Mutating a minibinder against a PemK/MazF family toxin

The binder covers a surface with two kinds of chemistry. On one side is a hydrophobic patch of leucine, valine and methionine, and beside it lies a polar stretch of helix and loop that presents several arginines and a histidine. The surface belongs to a PemK/MazF family toxin from a type II toxin-antitoxin system of Terriglobia.

Target sequence: MTSPQRGEIWYTKLPTDPPEKGKRPVVIVSVNARNNHPRADTVLVVPLSTSVYKSEVPTHVLLESGQTGLRERSVAKAEDVSAIRKSYLDPARERLRMLSSSQVCELARKVELAMGCLP

Starting binder, 80 residues: MEKIEEIEPIPDLKLSFQVLRFVKSKMPEKKIEGGTADLSLIKVNGEDYLHIDAFSEKKVMEFALHLKTGELKVLSEYEA

Here is the predicted structure of the unmutated complex.
């Protein structure tokens, strides 16, 4: 019913995931003008991973459990940004948080970096 | 714009970011901030255009880029 909104965490299966992998959390990073628009069938998402890294990756954003409402620390992997049909997204059923505007803007800058669009 | 005769979506996400950056550079007065685009190859009166459906924070805009001449036209513009 409700369209996904920027900064929300939803669940989906990514097209590049192996068939045995279940649905995973993703952050909605596309602007709400797109998310709410009837001509746009898809939204842009960035997957979250609970694998903790010691080395910094320039296209990753580290999110603490308090920022997401997930049980563990997560890494948003901007290089894995994907266009997903709005109908393929499952809303989170738990007490997940919406990322702040500043967090989403940081992630959006990392998406542009991953696309080769930043200096 | 006259009737669109053919529409072929271009699902290339990297290209969509590059094309939107190009549009922003060509039309800075439109003040396109943030945003994403959907691309299609279209044909109008036998000529090939890139159709650009751009969604930014405040505006939804459509452009047609003539593939032979490089001319960029605004097809529509309205608030989000």
């Amino acid at each position: 019913m409700t369209s996904p909104q920027r900064g929300e965490i939803w669940y989906t299966k990514l097209p590049t995931d192996p068939p045995e992998k279940g649905k995973r959390p993703v952050v909605i990073v596309s602007v709400n003008a797109r998310n709410n628009h009837p001509r746009a069938d898809t939204v842009l998402v960035v997957p979250l991973s609970t694998s903790v890294y010691k080395s910094e990756v320039p296209t990753h954003v580290l999110l603490e459990s308090g920022q997401t409402g997930l049980r563990e620390r997560s890494v948003a992997k901007a290089e894995d940004v994907s266009a997903i049909r709005k109908s393929y997204l499952d809303p989170a059923r738990e007490r997940l948080r919406m990322l702040s505007s500043s967090q989403v803007c940081e992630l959006a800058r990392k998406v542009e970096l991953a696309m080769g669009c930043l200096p | 714009m006259e009737k669109i005769e053919e529409i072929e979506p271009i699902p290339d996400l990297k290209l969509s970011f590059q094309v939107l950056r190009f549009v922003k550079s060509k039309m800075p007065e439109k003040k396109i901030e943030g945003g994403t685009a959907d691309l299609s190859l279209i044909k109008v009166n036998g000529e090939d255009y890139l159709h650009i459906d751009a969604f930014s924070e405040k505006k939804v805009m459509e452009f047609a880029l003539h593939l032979k001449t490089g001319e960029l036209k605004v097809l529509s513009e309205y608030e989000a």

All structures and outcomes here are computed rather than measured, with each change in binding reflecting how a structure prediction model rates that variant's interface.

At the start, the binder's first helix lays Leu13, Lys14 and Phe17 over the patch around target Leu44 and Met115. Its sheet faces the polar stretch, where binder Asp38 and Asp53 pair with target Arg34 and Arg39, while Glu57, in a binder loop, pairs with target Arg6. Each design mutates the parent sequence, meaning the best binder found up to that point.

The first design combines Lys14Tyr and Phe17His, and the modelled interaction gets much weaker. In the parent sequence both helix residues lean on target Met115, and Phe17 also reaches target Leu44, Val111 and Glu112. The mutant cannot be placed reliably, so there are no new contacts to read. A polar imidazole may suit this greasy patch poorly, but the two mutations cannot be separated here.

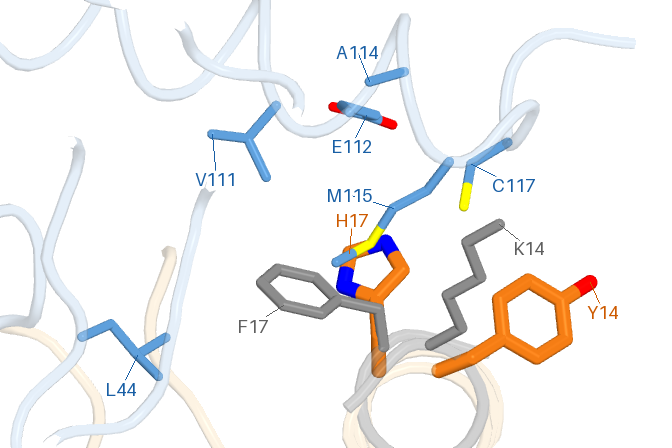
Lys14Tyr and Phe17His near target Leu44, Val111, Glu112 and Met115, with old side chains in gray, new ones in orange and target residues in blue. The close-ups each come from a single predicted structure, whose polar contacts are dashed; a bond that most other predictions lack is treated as absent in the text.

Phe55Trp, on its own, greatly weakens the modelled interaction. Binder Phe55 projects from the third strand to sit among target Ala33, Arg34, His37 and Ala40, and with tryptophan there no convincing complex emerges. Since both residues are aromatic, the likely problem is the size or shape of the indole.

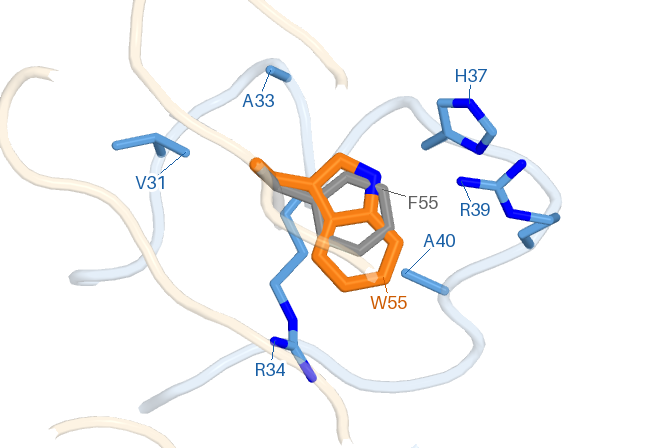
Phe55Trp among target Ala33, Arg34, His37 and Ala40.

With Lys30Tyr, the predicted interaction is much weaker. Neither side chain makes a consistent contact with the target from this binder loop. Elsewhere, binder Arg21 loses its hydrogen bond to the backbone of target Cys117, but the contacts do not really explain so large a drop.

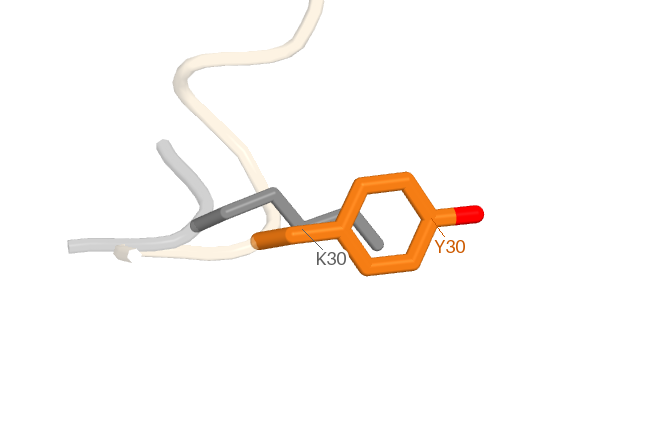
Lys30Tyr, with no target residue near enough to draw.

Leu20Phe, in the first helix, makes the modelled interaction weaker. Neither leucine nor phenylalanine engages the target persistently, although binder Tyr78 gives up its hydrogen bond to target Arg39. The effect is presumably indirect, perhaps through the binder's own packing.

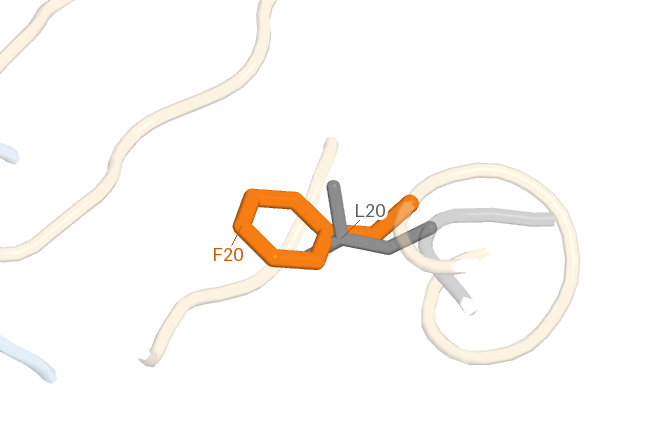
Leu20Phe, which has no target residue within drawing range.

Pairing Asp38Glu with Phe55Met leaves a far weaker modelled interaction. The parent sequence has Asp38 in a salt bridge with target Arg34, and the Phe55 ring against that same arginine and its neighbours. The mutant has no dependable docking. Charge and hydrophobic character are both preserved, which suggests that reach and shape matter at one or both positions.

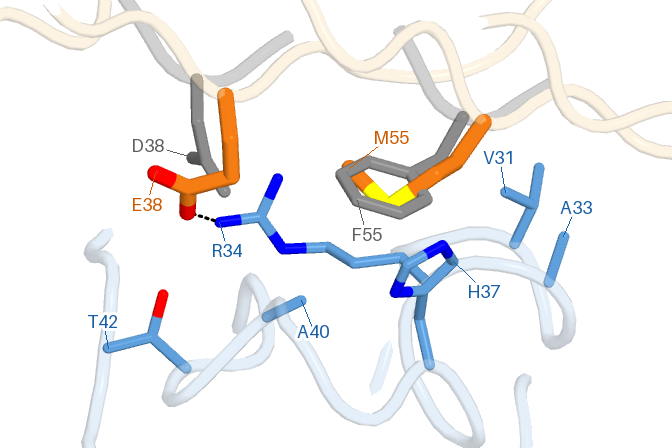
Asp38Glu and Phe55Met beside target Ala33, Arg34, His37 and Ala40.

Asp53Tyr with Ser56Val weakens the computed interaction. Binder residue 53 trades its salt bridge to target Arg39 for a hydrogen bond and packing with that arginine, while residue 56 only grazes target Val31 and Ala33 in either form. The binder also loses the links from Glu57 to target Arg6, Val60 to target His37 and Tyr78 to target Arg39. The tyrosine's contacts apparently do not repay these losses.

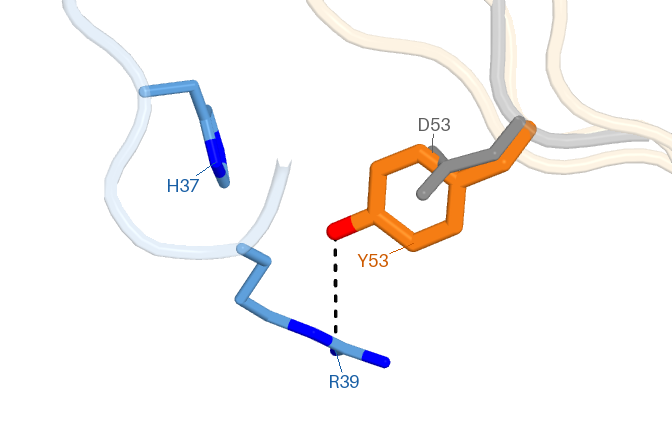
Asp53Tyr next to target His37 and Arg39.

When Asp53Trp comes with Ala80Tyr, the modelled interaction weakens sharply. The first mutation removes the charge that paired with target Arg39, and the second puts a large ring where the binder's terminal alanine rested against target Ala33. Either could be responsible, and the predicted arrangement is too uncertain to show where the rings go.

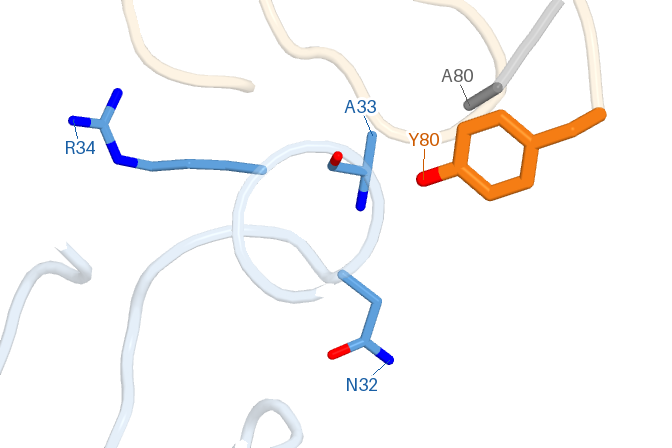
Ala80Tyr alongside target Asn32, Ala33 and Arg34.

The design carrying Leu13Asp and Asp53Gly has a much weaker predicted interaction. Binder Leu13 normally nestles against target Leu44, Val81, Ser82 and Met115, where burying a carboxylate should be costly, and glycine at 53 has no side chain to offer target Arg39. Both halves of the interface are altered at once, and the binder finds no clear position.

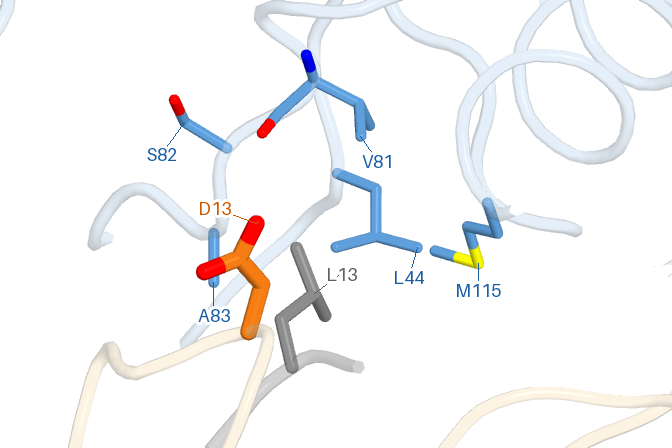
Leu13Asp with target Leu44, Val81, Ser82 and Met115.

Lys26Glu and Thr36Asp together make the modelled interaction stronger. On the binder's second strand, Thr36 hydrogen bonded to target Arg34 and touched target Leu44. Aspartate lies against both and forms a salt bridge with the arginine. That is a plausible source of the gain, though Glu26, which has no lasting target contact, could help through overall charge. Both mutations enter the parent sequence.

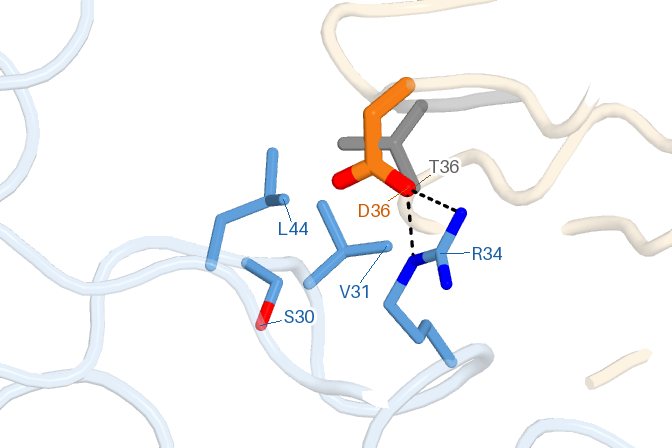
Thr36Asp near target Val31, Arg34 and Leu44.

On this background, Asp38Phe weakens the modelled interaction greatly. The salt bridge to target Arg34 gives way to a nonpolar contact with target Ala40. Binder His51, Asp53 and Glu62 pick up contacts with target Arg39, but binder Phe17 loses touch with target Leu44 and Glu112. The added contacts seem a poor exchange for the charge pair and the seating of the helix.

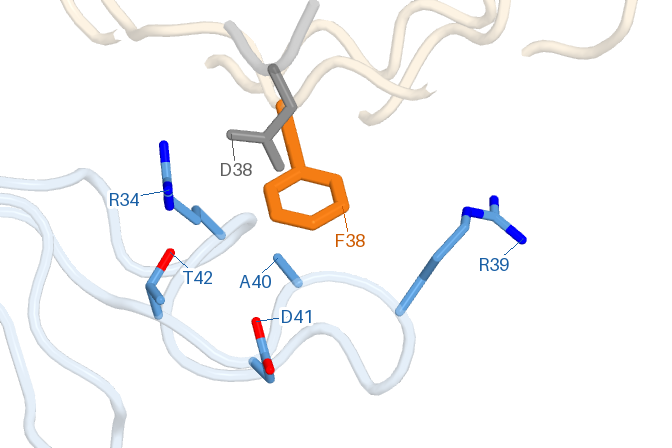
Asp38Phe beside target Arg34, Arg39 and Ala40.

Leu13Ala plus Val60Ile gives a far weaker computed interaction. In the current parent sequence, Leu13 touches target Leu44, Val81 and Ser82, and Val60 touches target His37. No trustworthy placement is found for the mutant. Alanine probably leaves the hydrophobic patch underfilled, though isoleucine might also crowd the histidine.

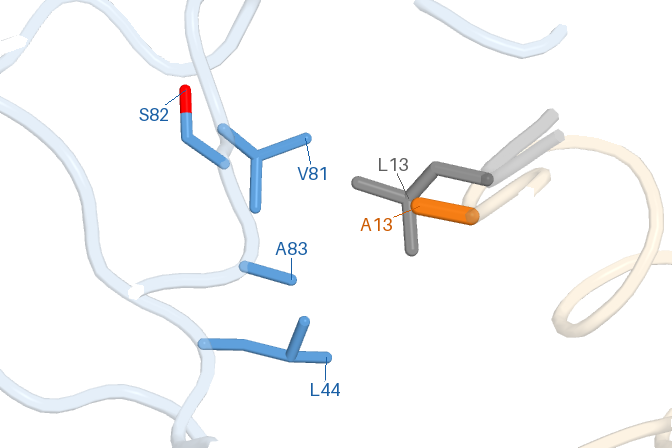
Leu13Ala facing target Leu44, Val81, Ser82 and Ala83.

With Leu13His and Asp38Asn, the modelled interaction again becomes much weaker. Histidine brings polarity to the leucine's place beside target Leu44 and Val81, and asparagine keeps the shape of aspartate without the charge that paired with target Arg34. Both are plausible costs, but the complex is too ill defined to tell them apart.

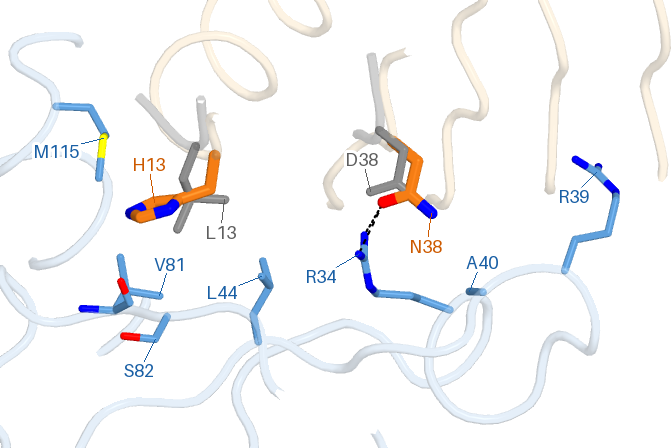
Leu13His and Asp38Asn with target Arg34, Leu44, Val81 and Ser82.

Lys59Phe and Val60Gln, neighbours on the fourth strand, weaken the predicted interaction by a wide margin. Phe59 merely brushes target Ala33, where the lysine had no regular partner, and Gln60 still touches target His37 as valine did. However, the binder shifts on the surface and its Tyr78 loses the hydrogen bond to that histidine, so the cost may lie in how the whole sheet sits.

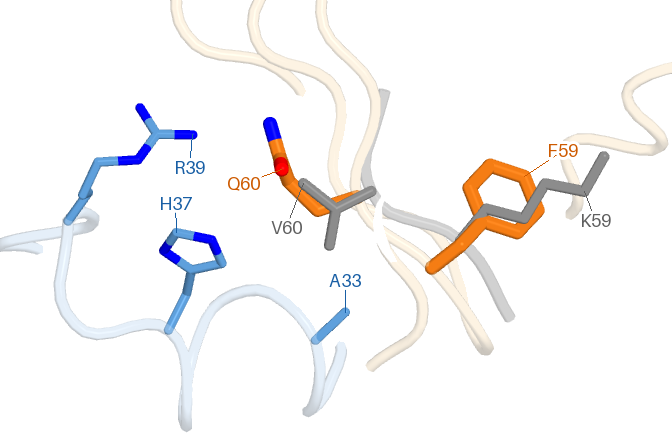
Lys59Phe and Val60Gln near target Ala33, His37 and Arg39.

Arg21His, on its own, strengthens the modelled interaction. The arginine, on the binder's first helix, lay against target Cys117 and hydrogen bonded to its backbone. Histidine keeps the packing without the bond, and binder Gln18 gains a hydrogen bond to the backbone of target Met115. The more compact side chain may let the helix settle better. His21 joins Glu26 and Asp36 in the parent sequence.

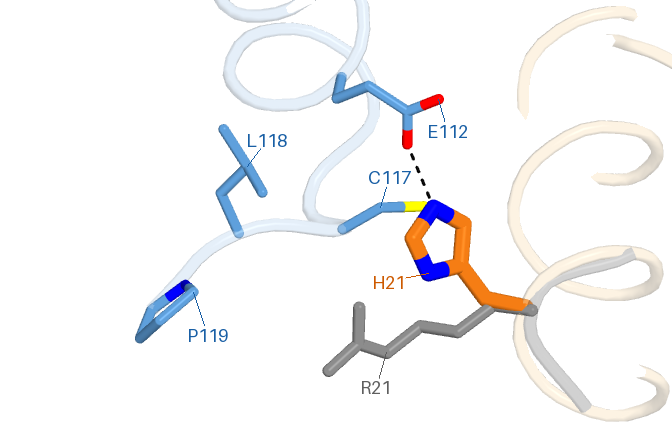
Arg21His beside target Glu112, Cys117, Leu118 and Pro119.

Phe17His now appears alone, and the modelled interaction gets much weaker. Histidine hydrogen bonds to target Glu112 and stays against target Met115, but it lacks the phenylalanine's contacts with target Leu44 and Val111. Binder Gln18 also loses its backbone hydrogen bond. Hydrophobic coverage appears to be worth more here than a new polar contact.

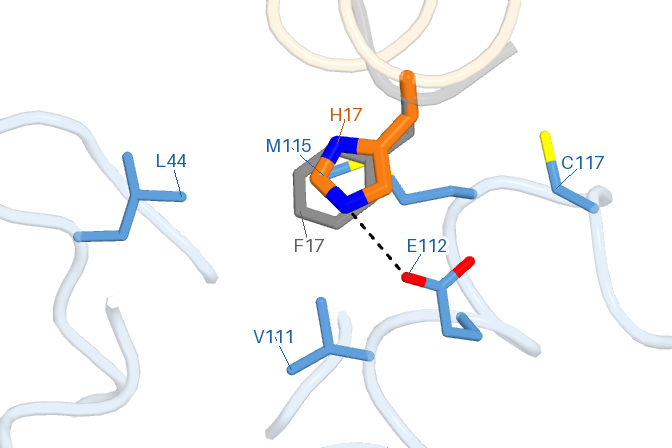
Phe17His among target Leu44, Val111, Glu112 and Met115.

Combining Phe17Ile with Gln18Arg produces a far weaker predicted interaction. Isoleucine touches only target Cys117, leaving the patch that the ring covered. Arg18 skims target Met115 through Cys117 without the glutamine's hydrogen bond, and binder His21 comes away from target Cys117. Hydrophobicity alone may not be enough at position 17, although the arginine could share the blame.

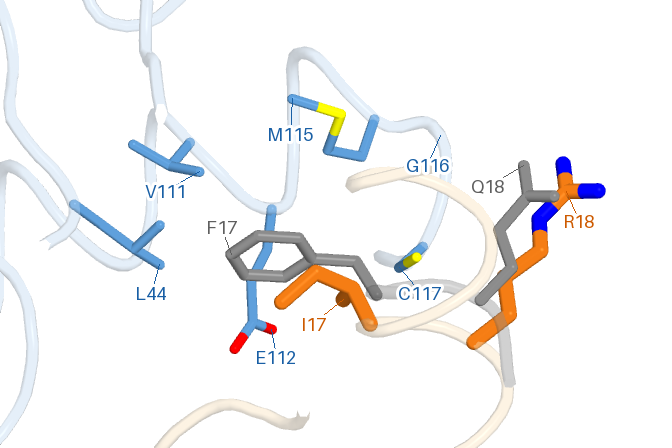
Phe17Ile and Gln18Arg with target Leu44, Val111, Met115 and Cys117.

Lys31Gln with Glu79Pro leaves the modelled interaction essentially unchanged. Neither binder position holds on to the target before or after mutation, which fits the result. Binder Tyr78 regains a hydrogen bond to target Arg39 without evident benefit, and the parent sequence stays as it is.

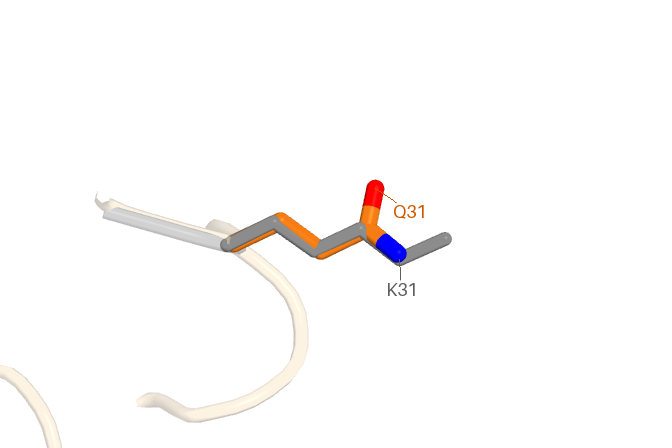
Lys31Gln, with no target residue close enough to show.

Asp36Ser together with Tyr78Glu makes the modelled interaction stronger. Serine replaces the aspartate's salt bridge and packing with a simple hydrogen bond to target Arg34, and Glu78 keeps the hydrogen bond that tyrosine made to target His37. Meanwhile binder Asp53 recovers its salt bridge to target Arg39, binder Glu62 comes against that arginine, and binder Glu57 meets target Val31. The sheet may sit better as a whole, though neither mutation can be credited alone. Both are kept.

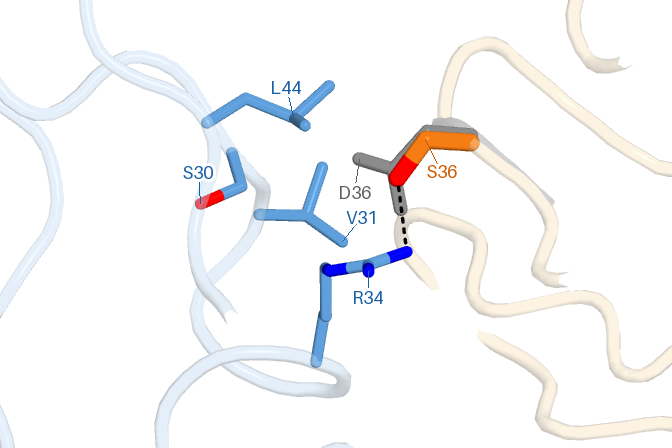
Asp36Ser near target Ser30, Val31, Arg34 and Leu44.

That design is the best overall, with a modelled interaction far stronger than the starting binder's. It differs from the start by Arg21His, Lys26Glu, Thr36Ser and Tyr78Glu.

Final binder: MEKIEEIEPIPDLKLSFQVLHFVKSEMPEKKIEGGSADLSLIKVNGEDYLHIDAFSEKKVMEFALHLKTGELKVLSEEEA

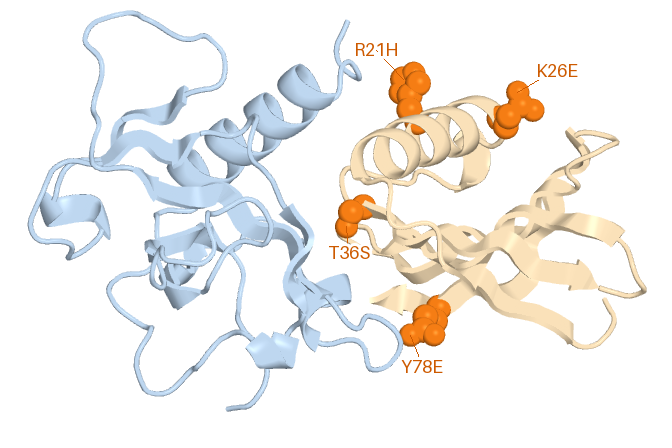
The whole final complex, with the target in pale blue, the binder in pale orange and the side chains that differ from the start as orange spheres.

The predictions favor a binder that covers the patch around target Leu44, Val81, Val111 and Met115 with well fitted hydrophobic side chains. Phenylalanine at binder position 17 is supported by a single mutation, and leucine at 13 only by paired ones. At the edge of the patch, histidine is preferred to arginine at binder position 21, against target Cys117. On the sheet, position 55 does best as phenylalanine, lying among target Arg34, His37 and Ala40.

Around that ring, the predictions favor acidic residues facing the target's arginines: binder Asp38 for Arg34, Asp53 and Glu62 for Arg39, and Glu57 for Arg6. Binder position 36 suits a small polar residue that can bond to target Arg34, with or without a charge, while binder Val60 and Glu78 engage target His37. The changes to avoid are polar or smaller residues at 13 and 17, a larger ring at 55, and aromatics in place of the aspartates at 38 and 53, even when they bring new contacts.